Tuning a nanobody against a DUF1659 protein

The surface this nanobody covers is one face of a helix and the strand beside it, on a DUF1659 domain-containing protein from Paenibacillus. All structures and outcomes here come from computer evaluation of the interface, with nothing measured at the bench.

Target: MKTIYENYRGFKIHKDDSTYKAIQADQIMFAQSPLSEVLDSIDHYIDVTESTNTAHLTSTLPQN

Starting nanobody: EVQLLESGGGEVQPGGSLRLSCAASGFTSIALLMSWYRQAPGKQREWVSTIFSNGYIFYAESVKGRFTISRDNAKNTLYLQMSSLRAEDTAVYYCATLTRDLYSSGGDLQNYWGQGTLVTVKP

Backbone model:
């Protein structure tokens, strides 16, 4: 197991054999190959979680 | 509150197929992402697949080409179609979702987890 990034947009990335694991808060969040796929997964995670705010989320959701 | 309930687990022969379901209720908002995880006895929980609210889908290398995640928005249900099952796929499968809390200052992210459904691939 080798560390590839200590911090890529808040994720630590380790290589284990041929698989890259993206870790956030000691949880393996993504485990893919090649490295570019893991980076894509992280980028989408960031896009979805940072691009959404309370007002935007509220305006797109059904009310109970 | 968000509630998640998995179903569809069971025993299957190697090479077999199963479809897992995750029924979601209590949403006042659309989930930002929904995921499947699995945990075999004595092992760490392992990520399986994620479907994002923007429609993108990602799979763990260990299941790529064998598992298909999908979502039925009308039923608020997440699915995992599993095929070509192997002994190493034996695990409790959990559904999880990440949502944004409408009432928290700054719109805190909230994780919700189901209770899990057992999949056993017999030798």

Numbering is sequential along each chain, with no antibody scheme. At the start, the binder's CDR loops cover the target helix, while its framework Trp47 lies against the strand. Each variant makes its changes to the running best, initially the starting nanobody.

1. Binder Asn54 grazes target His44 and Val48, and binder Gly106 has no lasting contact. What do N54D and G106L do? Prediction: The variant scores above the start and becomes the running best. Asp54 hydrogen-bonds to His44, while Leu106 finds no partner. A carboxylate suits histidine, making N54D the likelier contributor, though neither change is tested alone.

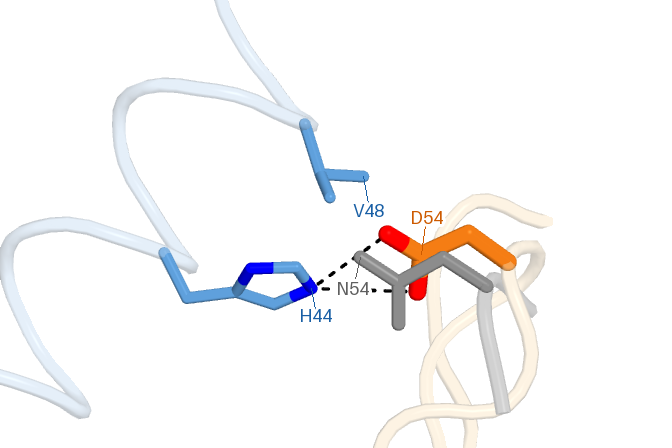
N54D beside target His44 and Val48, with the old side chain gray, the new one orange and target residues blue. Each close-up shows one of several predicted models, with close polar atoms joined by dashes; the text follows the consensus of the predictions, so the two can differ.

2. What about S53I and F58V, where the serine brushes target Val48 and the phenylalanine rests on target Ser41 and His44? Prediction: Predicted binding is stronger, and both changes carry forward. The pose shifts, bringing binder Val58 and Phe52 against target Phe30, while Ile53 only skims Val48. The smaller valine may let these hydrophobic surfaces settle together.

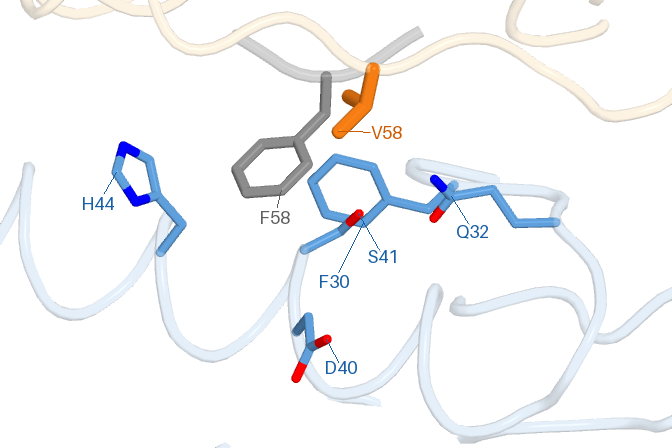
F58V among target Phe30, Ser41 and His44.

3. Binder Leu32 covers target Val48, Thr49 and Thr52. Binder Arg100 hydrogen-bonds to the Thr49 backbone and meets target Thr52 and Asn53. How do L32R and R100Q fare? Prediction: They score below the running best. Arg32 hardly reaches Val48 and Gln100 loses contact, suggesting a looser hold on this end of the helix.

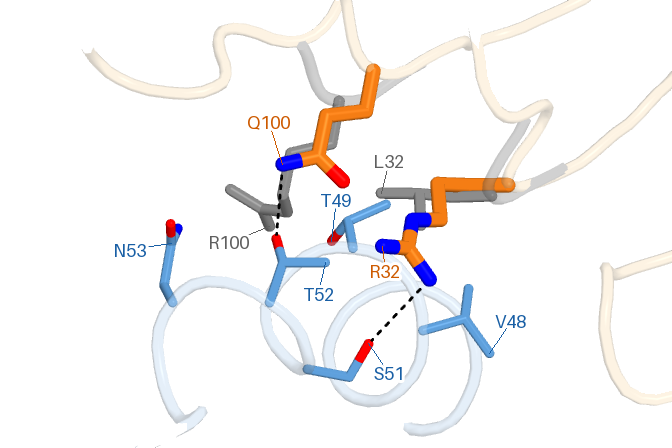
L32R and R100Q near target Val48, Thr49, Thr52 and Asn53.

4. Binder Phe52 nestles among target Phe30, His44, Tyr45 and Val48, and binder Asp54 bonds to His44. What follows from F52R and D54Q? Prediction: The variant falls far behind. No reliable pose emerges, but a charged arginine is probably a poor match for that largely aromatic pocket.

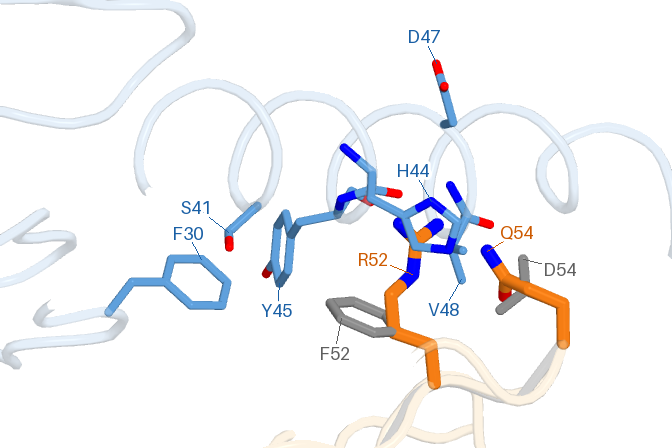
F52R and D54Q laid onto the earlier pose, with target Phe30, His44, Tyr45 and Val48.

5. What happens with L32I, at the leucine covering target Val48, Thr49 and Thr52, and L98S, at the one against target Tyr45? Prediction: The variant scores about level, so the running best stays. Ile32 keeps Val48 and Thr52, and Ser98 lets go of Tyr45, suggesting that this contact is dispensable.

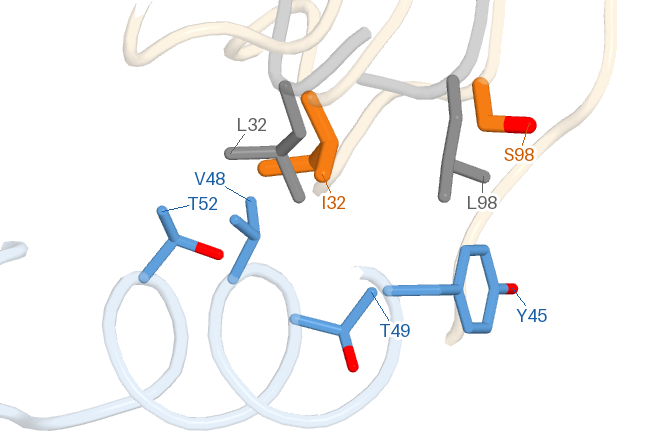
L32I and L98S with target Tyr45, Val48, Thr49 and Thr52.

6. And if the same L32I comes with V58S, replacing the valine against target Phe30? Prediction: Predicted binding is weaker. Ile32 again drops target Thr49, and Ser58 trades Phe30 for a hydrogen bond to target Ser41. Since the previous variant tolerates L32I, suspicion falls on the lost hydrophobic contact at 58.

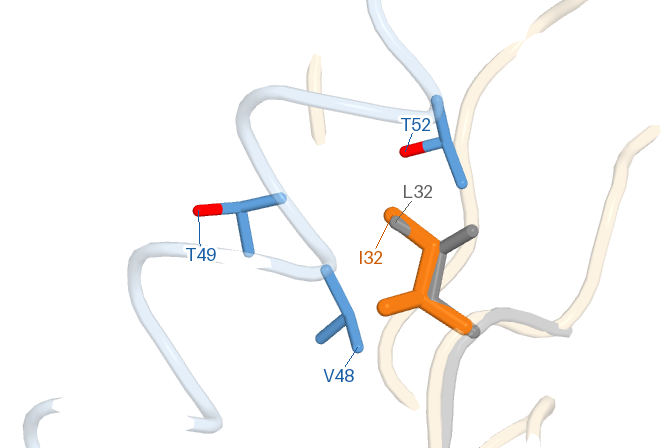
L32I beside target Val48, Thr49 and Thr52.

7. Binder Leu32 sits on the helix, Phe52 fills the aromatic pocket, Tyr56 leans on target His44, and Ser104 skims target His56. What comes of L32E, F52V, Y56D and S104T? Prediction: They score far below the running best, with no dependable pose. Shrinking the pocket residue while adding acids at packing positions plausibly removes too much nonpolar surface.

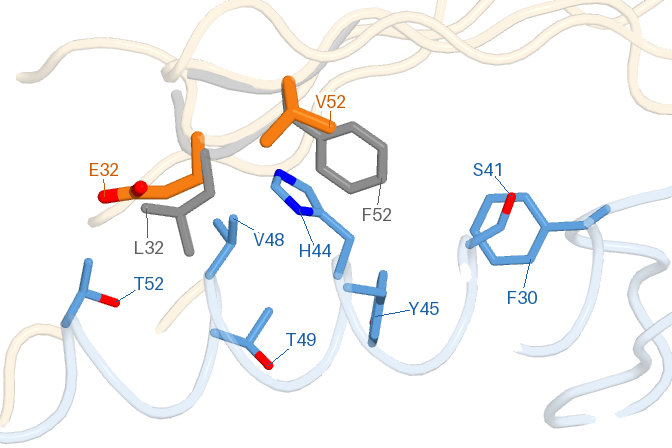
F52V and L32E laid onto the earlier pose, with target Phe30, His44, Tyr45, Val48 and Thr49.

8. Of binder Ala31, Val58, Leu106 and Asp108, only the valine has a steady partner, target Phe30. Do A31V, V58L, L106S and D108S matter? Prediction: The result is roughly a tie, and none is kept. Leu58 meets target Phe30 and Ser41, although binder Phe52 loses Phe30. Val31 grazes target Leu61 and both serines stay free. Leucine seems an acceptable substitute at 58.

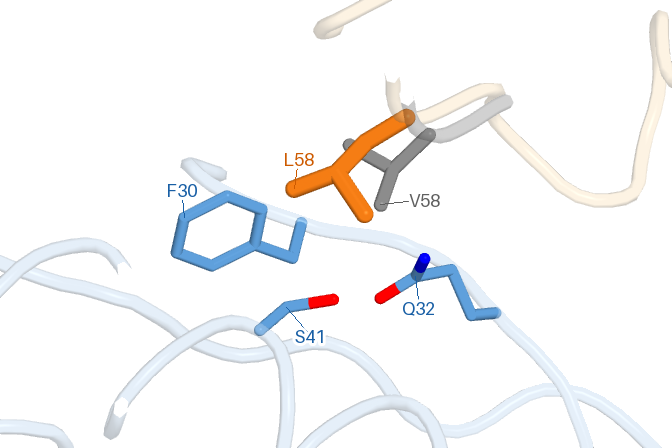
V58L with target Phe30, Gln32 and Ser41.

9. Binder Phe52 and Val58 share target Phe30, binder Leu106 has no partner, and Gly107 brushes target His56. Where do F52Q, V58H, L106H and G107L lead? Prediction: Predicted binding is much weaker. In a shifted pose, His58 hydrogen-bonds to target Gln32 and Ser41, and Leu107 reaches target Asn53, but Gln52 retains only target Tyr45. The new bonds apparently cannot compensate for an underfilled pocket.

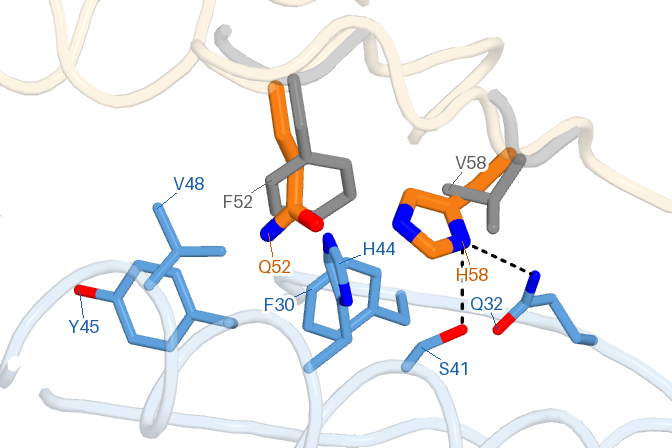
F52Q and V58H among target Phe30, Gln32, Ser41 and Tyr45.

10. Binder Ile30 lacks a steady contact, Leu33 touches target Tyr45, and binder Phe52 and Val58 both meet target Phe30. How about I30F, L33V, F52Y and V58T? Prediction: This set comes out far behind. The binder adopts a different pose, its new Phe30 reaching target Leu57 while Tyr52 and Thr58 miss target Phe30 and Val33 makes only glancing contact. Disrupted hydrophobic packing is a likely cause.

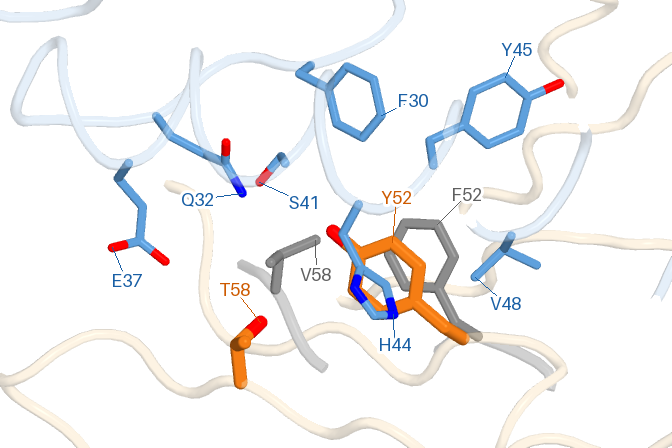
F52Y and V58T near target Phe30, Glu37, His44 and Tyr45.

11. Binder Ser29 is unengaged, Leu32 covers target Val48, Thr49 and Thr52, Leu98 meets target Tyr45, and Ser104 grazes target His56. What do S29G, L32I, L98I and S104D bring? Prediction: The variant comes out ahead and becomes the running best. The changed residues mostly lose contact, with Ile32 keeping Thr49 and Thr52. However, the pose shifts: binder Ile30 reaches Thr52, and framework Tyr37 hydrogen-bonds to target Gln27 and the Ile28 backbone, while binder Glu61 loses its backbone bond to target Ala31. The gain may come from this reseating.

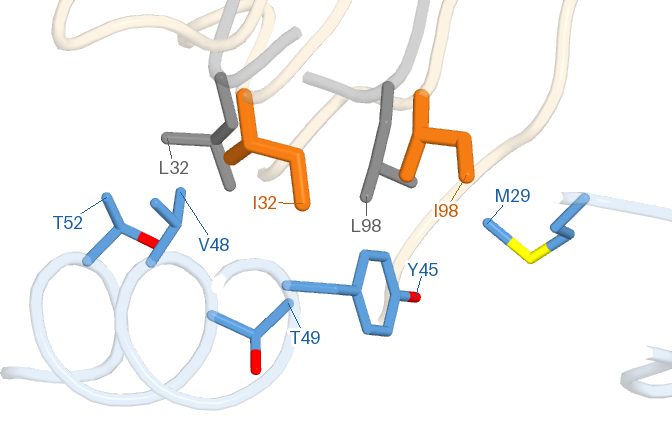
L32I and L98I with target Met29, Tyr45, Thr49 and Thr52.

12. Binder Gly55 skims target Asn64, and Tyr56 leans on target His44. Do G55L and Y56H make a difference? Prediction: Predicted binding is about the same, and the running best stands. Leu55 finds no partner, while the new histidine still lies against His44, so another ring seems able to serve.

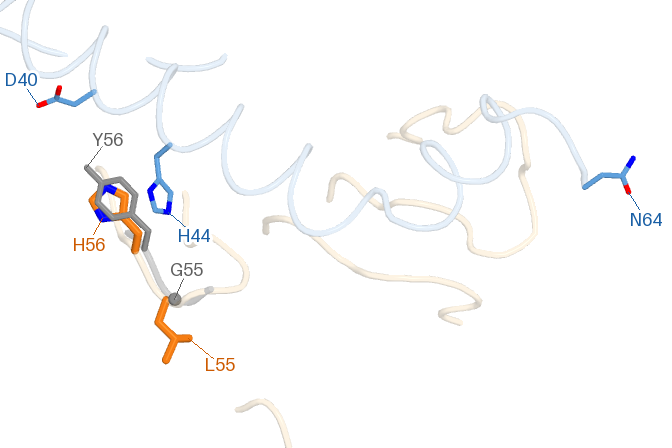
Y56H and G55L near target Asp40, His44 and Asn64.

13. What of G55Y and L102M, at residues lightly touching target Asn64 and Leu57 respectively? Prediction: The variant roughly ties and is not kept. Neither new side chain holds the target, which suggests that both sit at the margin of the interface.

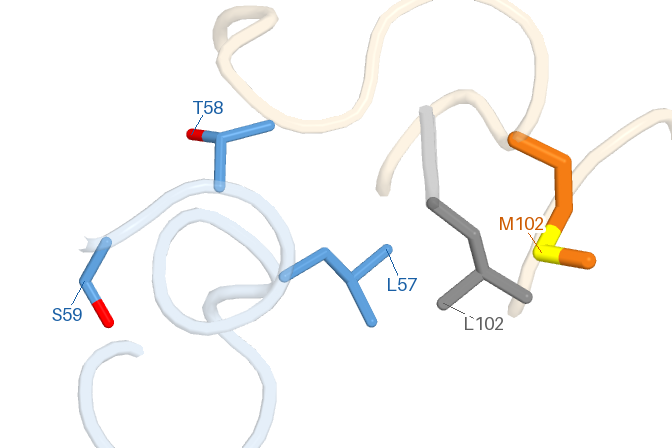
L102M beside target Leu57, Thr58 and Ser59.

14. Binder Ile30 rests on target Thr52, and Tyr56 on target His44. How do I30V and Y56F compare? Prediction: They score about even, leaving the running best in place. Val30 only brushes Thr52, and Phe56 keeps His44, so the tyrosine hydroxyl appears unnecessary.

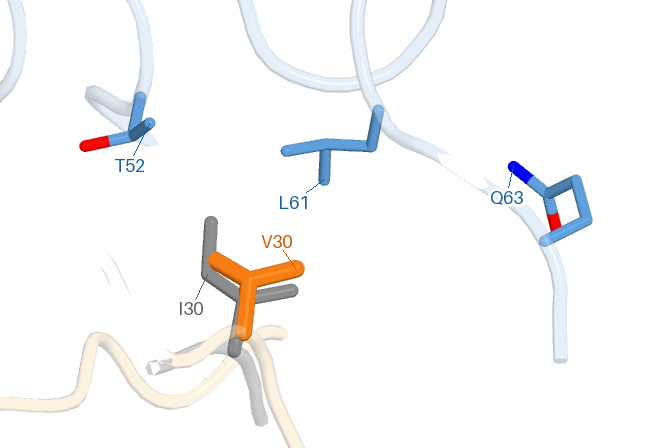
I30V with target Thr52, Leu61 and Gln63.

15. Binder Leu33 sits against target Tyr45, and Asn111 grazes target Gln27. What is the effect of L33F and N111E? Prediction: The pair scores far below the running best. Phe33 still meets Tyr45, Glu111 has no partner, and binder Tyr37 loses its bond to the target Ile28 backbone. Crowding or the added charge could be responsible, but other contacts form, and the size of the drop is unexplained.

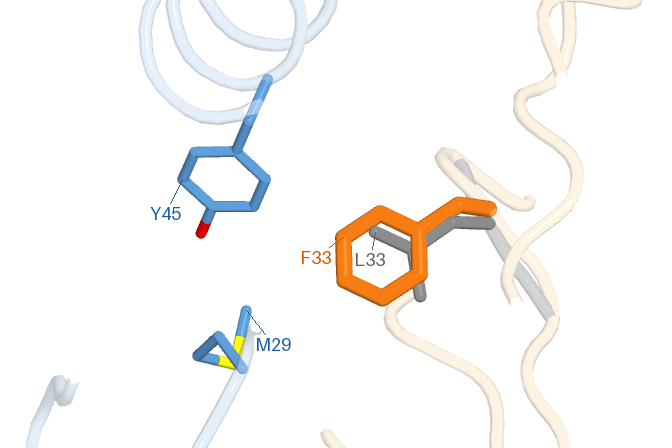
L33F beside target Met29 and Tyr45.

16. Binder Ala31 is free, Ile53 touches target Gln63, Val58 meets target Phe30, and Ile98 skims target Met29 and Tyr45. What do A31I, I53L, V58S and I98E yield? Prediction: The variant comes out behind. Ser58 and Glu98 hydrogen-bond to target Ser41 and Tyr45 respectively, but Leu53 leaves Gln63 and binder Tyr37 loses its strand bonds. As in variant 6, giving up Phe30 for a polar contact may be costly.

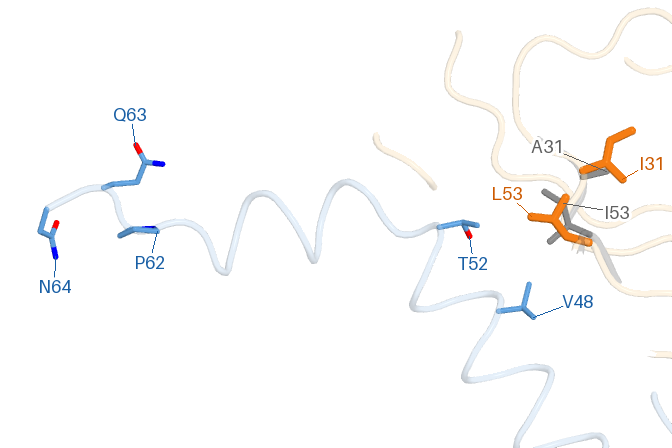
I53L and A31I near target Val48, Thr52 and Gln63.

17. With binder Phe52 in the aromatic pocket and Leu102 brushing target Leu57, how do F52Y and L102Y perform? Prediction: Predicted binding is weaker. Tyr102 bonds to the target Thr52 backbone, but the pose shifts, Tyr52 misses target Phe30, and binder Tyr37 and Trp47 lose their hydrogen bonds to the strand. The pocket may not readily accept a hydroxyl.

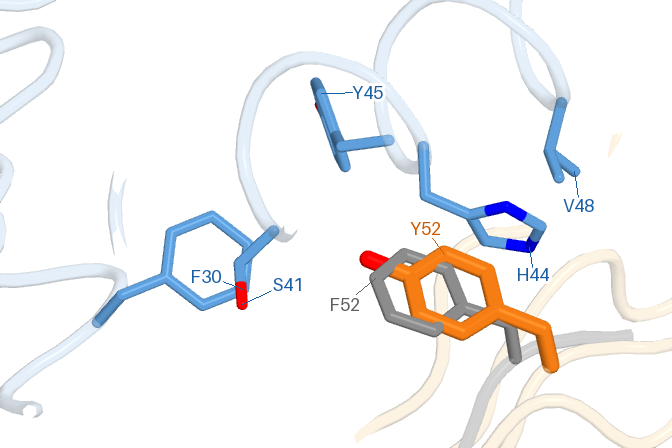
F52Y among target Phe30, His44, Tyr45 and Val48.

18. Binder Phe52 and Tyr56 both lie against target His44. What results from F52W and Y56S? Prediction: The variant lands far behind. Trp52 keeps the same pocket partners and Ser56 hydrogen-bonds to His44, so the contacts do not explain the loss. Tryptophan may fit awkwardly, or the ring at 56 may be missed.

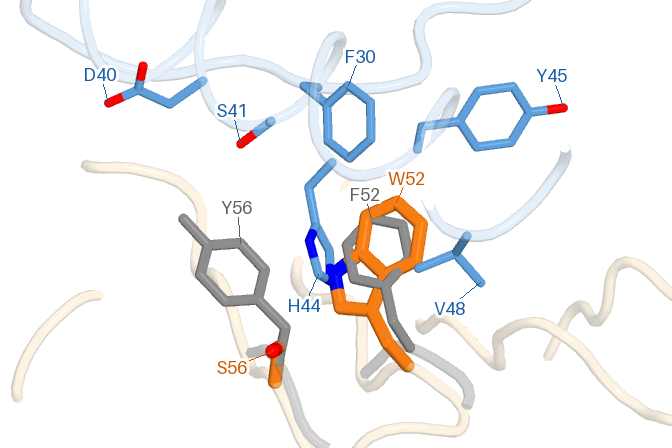
F52W and Y56S with target Phe30, His44, Tyr45 and Val48.

19. Binder Ile98 skims target Met29 and Tyr45, while Arg100 bonds to target Asn53 and the Thr49 backbone. Where do I98Q and R100N land? Prediction: They finish about level and are not kept. Gln98 hydrogen-bonds to target Gln24 and Tyr45, and Asn100 retains only Asn53, so gains and losses may cancel.

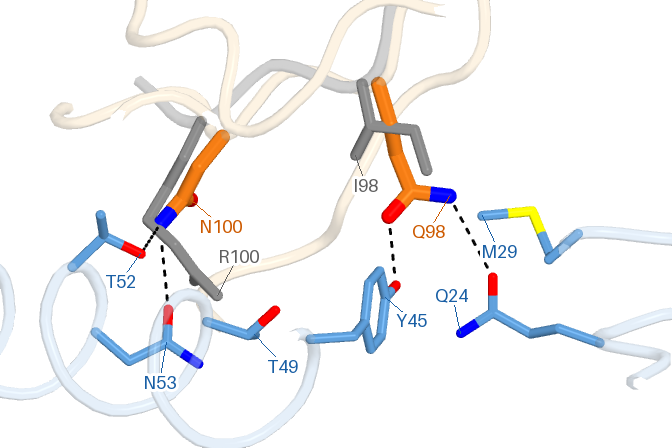
R100N and I98Q near target Gln24, Tyr45, Thr49 and Asn53.

The overall best is variant 11, carrying S29G, L32I, S53I, N54D, F58V, L98I, S104D and G106L. Its predicted binding is far stronger than the start's, and its interface is modelled with confidence.

Final nanobody: EVQLLESGGGEVQPGGSLRLSCAASGFTGIAILMSWYRQAPGKQREWVSTIFIDGYIVYAESVKGRFTISRDNAKNTLYLQMSSLRAEDTAVYYCATITRDLYDSLGDLQNYWGQGTLVTVKP

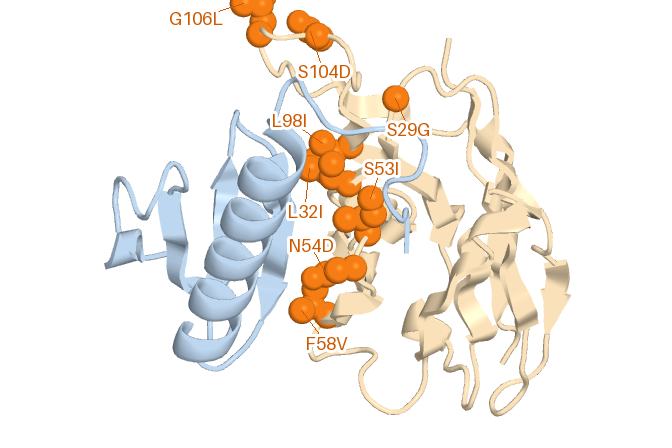
The final complex, with the target pale blue, the binder pale orange and side chains that differ from the start as orange spheres.

What does this target want? The predictions favor phenylalanine at binder position 52, seated among target Phe30, His44, Tyr45 and Val48. Every variant replacing it falls behind, though each also carries other changes. Around it, they favor valine or leucine at 58 against target Phe30, and an aspartate at 54 and a ring at 56 facing target His44.

Farther along the helix, the favored design places binder Leu33 on target Tyr45, aliphatic residues at 30 and 32 near target Thr52, and a hydrogen-bonding side chain at 100 by target Asn53. The framework takes part too: binder Tyr37 and Trp47 hydrogen-bond to the strand, and Lys64 forms a salt bridge with target Glu37.

Binder positions 55 and 98 appear tolerant. The predictions argue against polar residues at 58 and, less clearly, charge at 32 or the pairing of L33F with N111E. On this surface, extra hydrogen bonds seldom seem to repay the loss of packing around the aromatic pocket.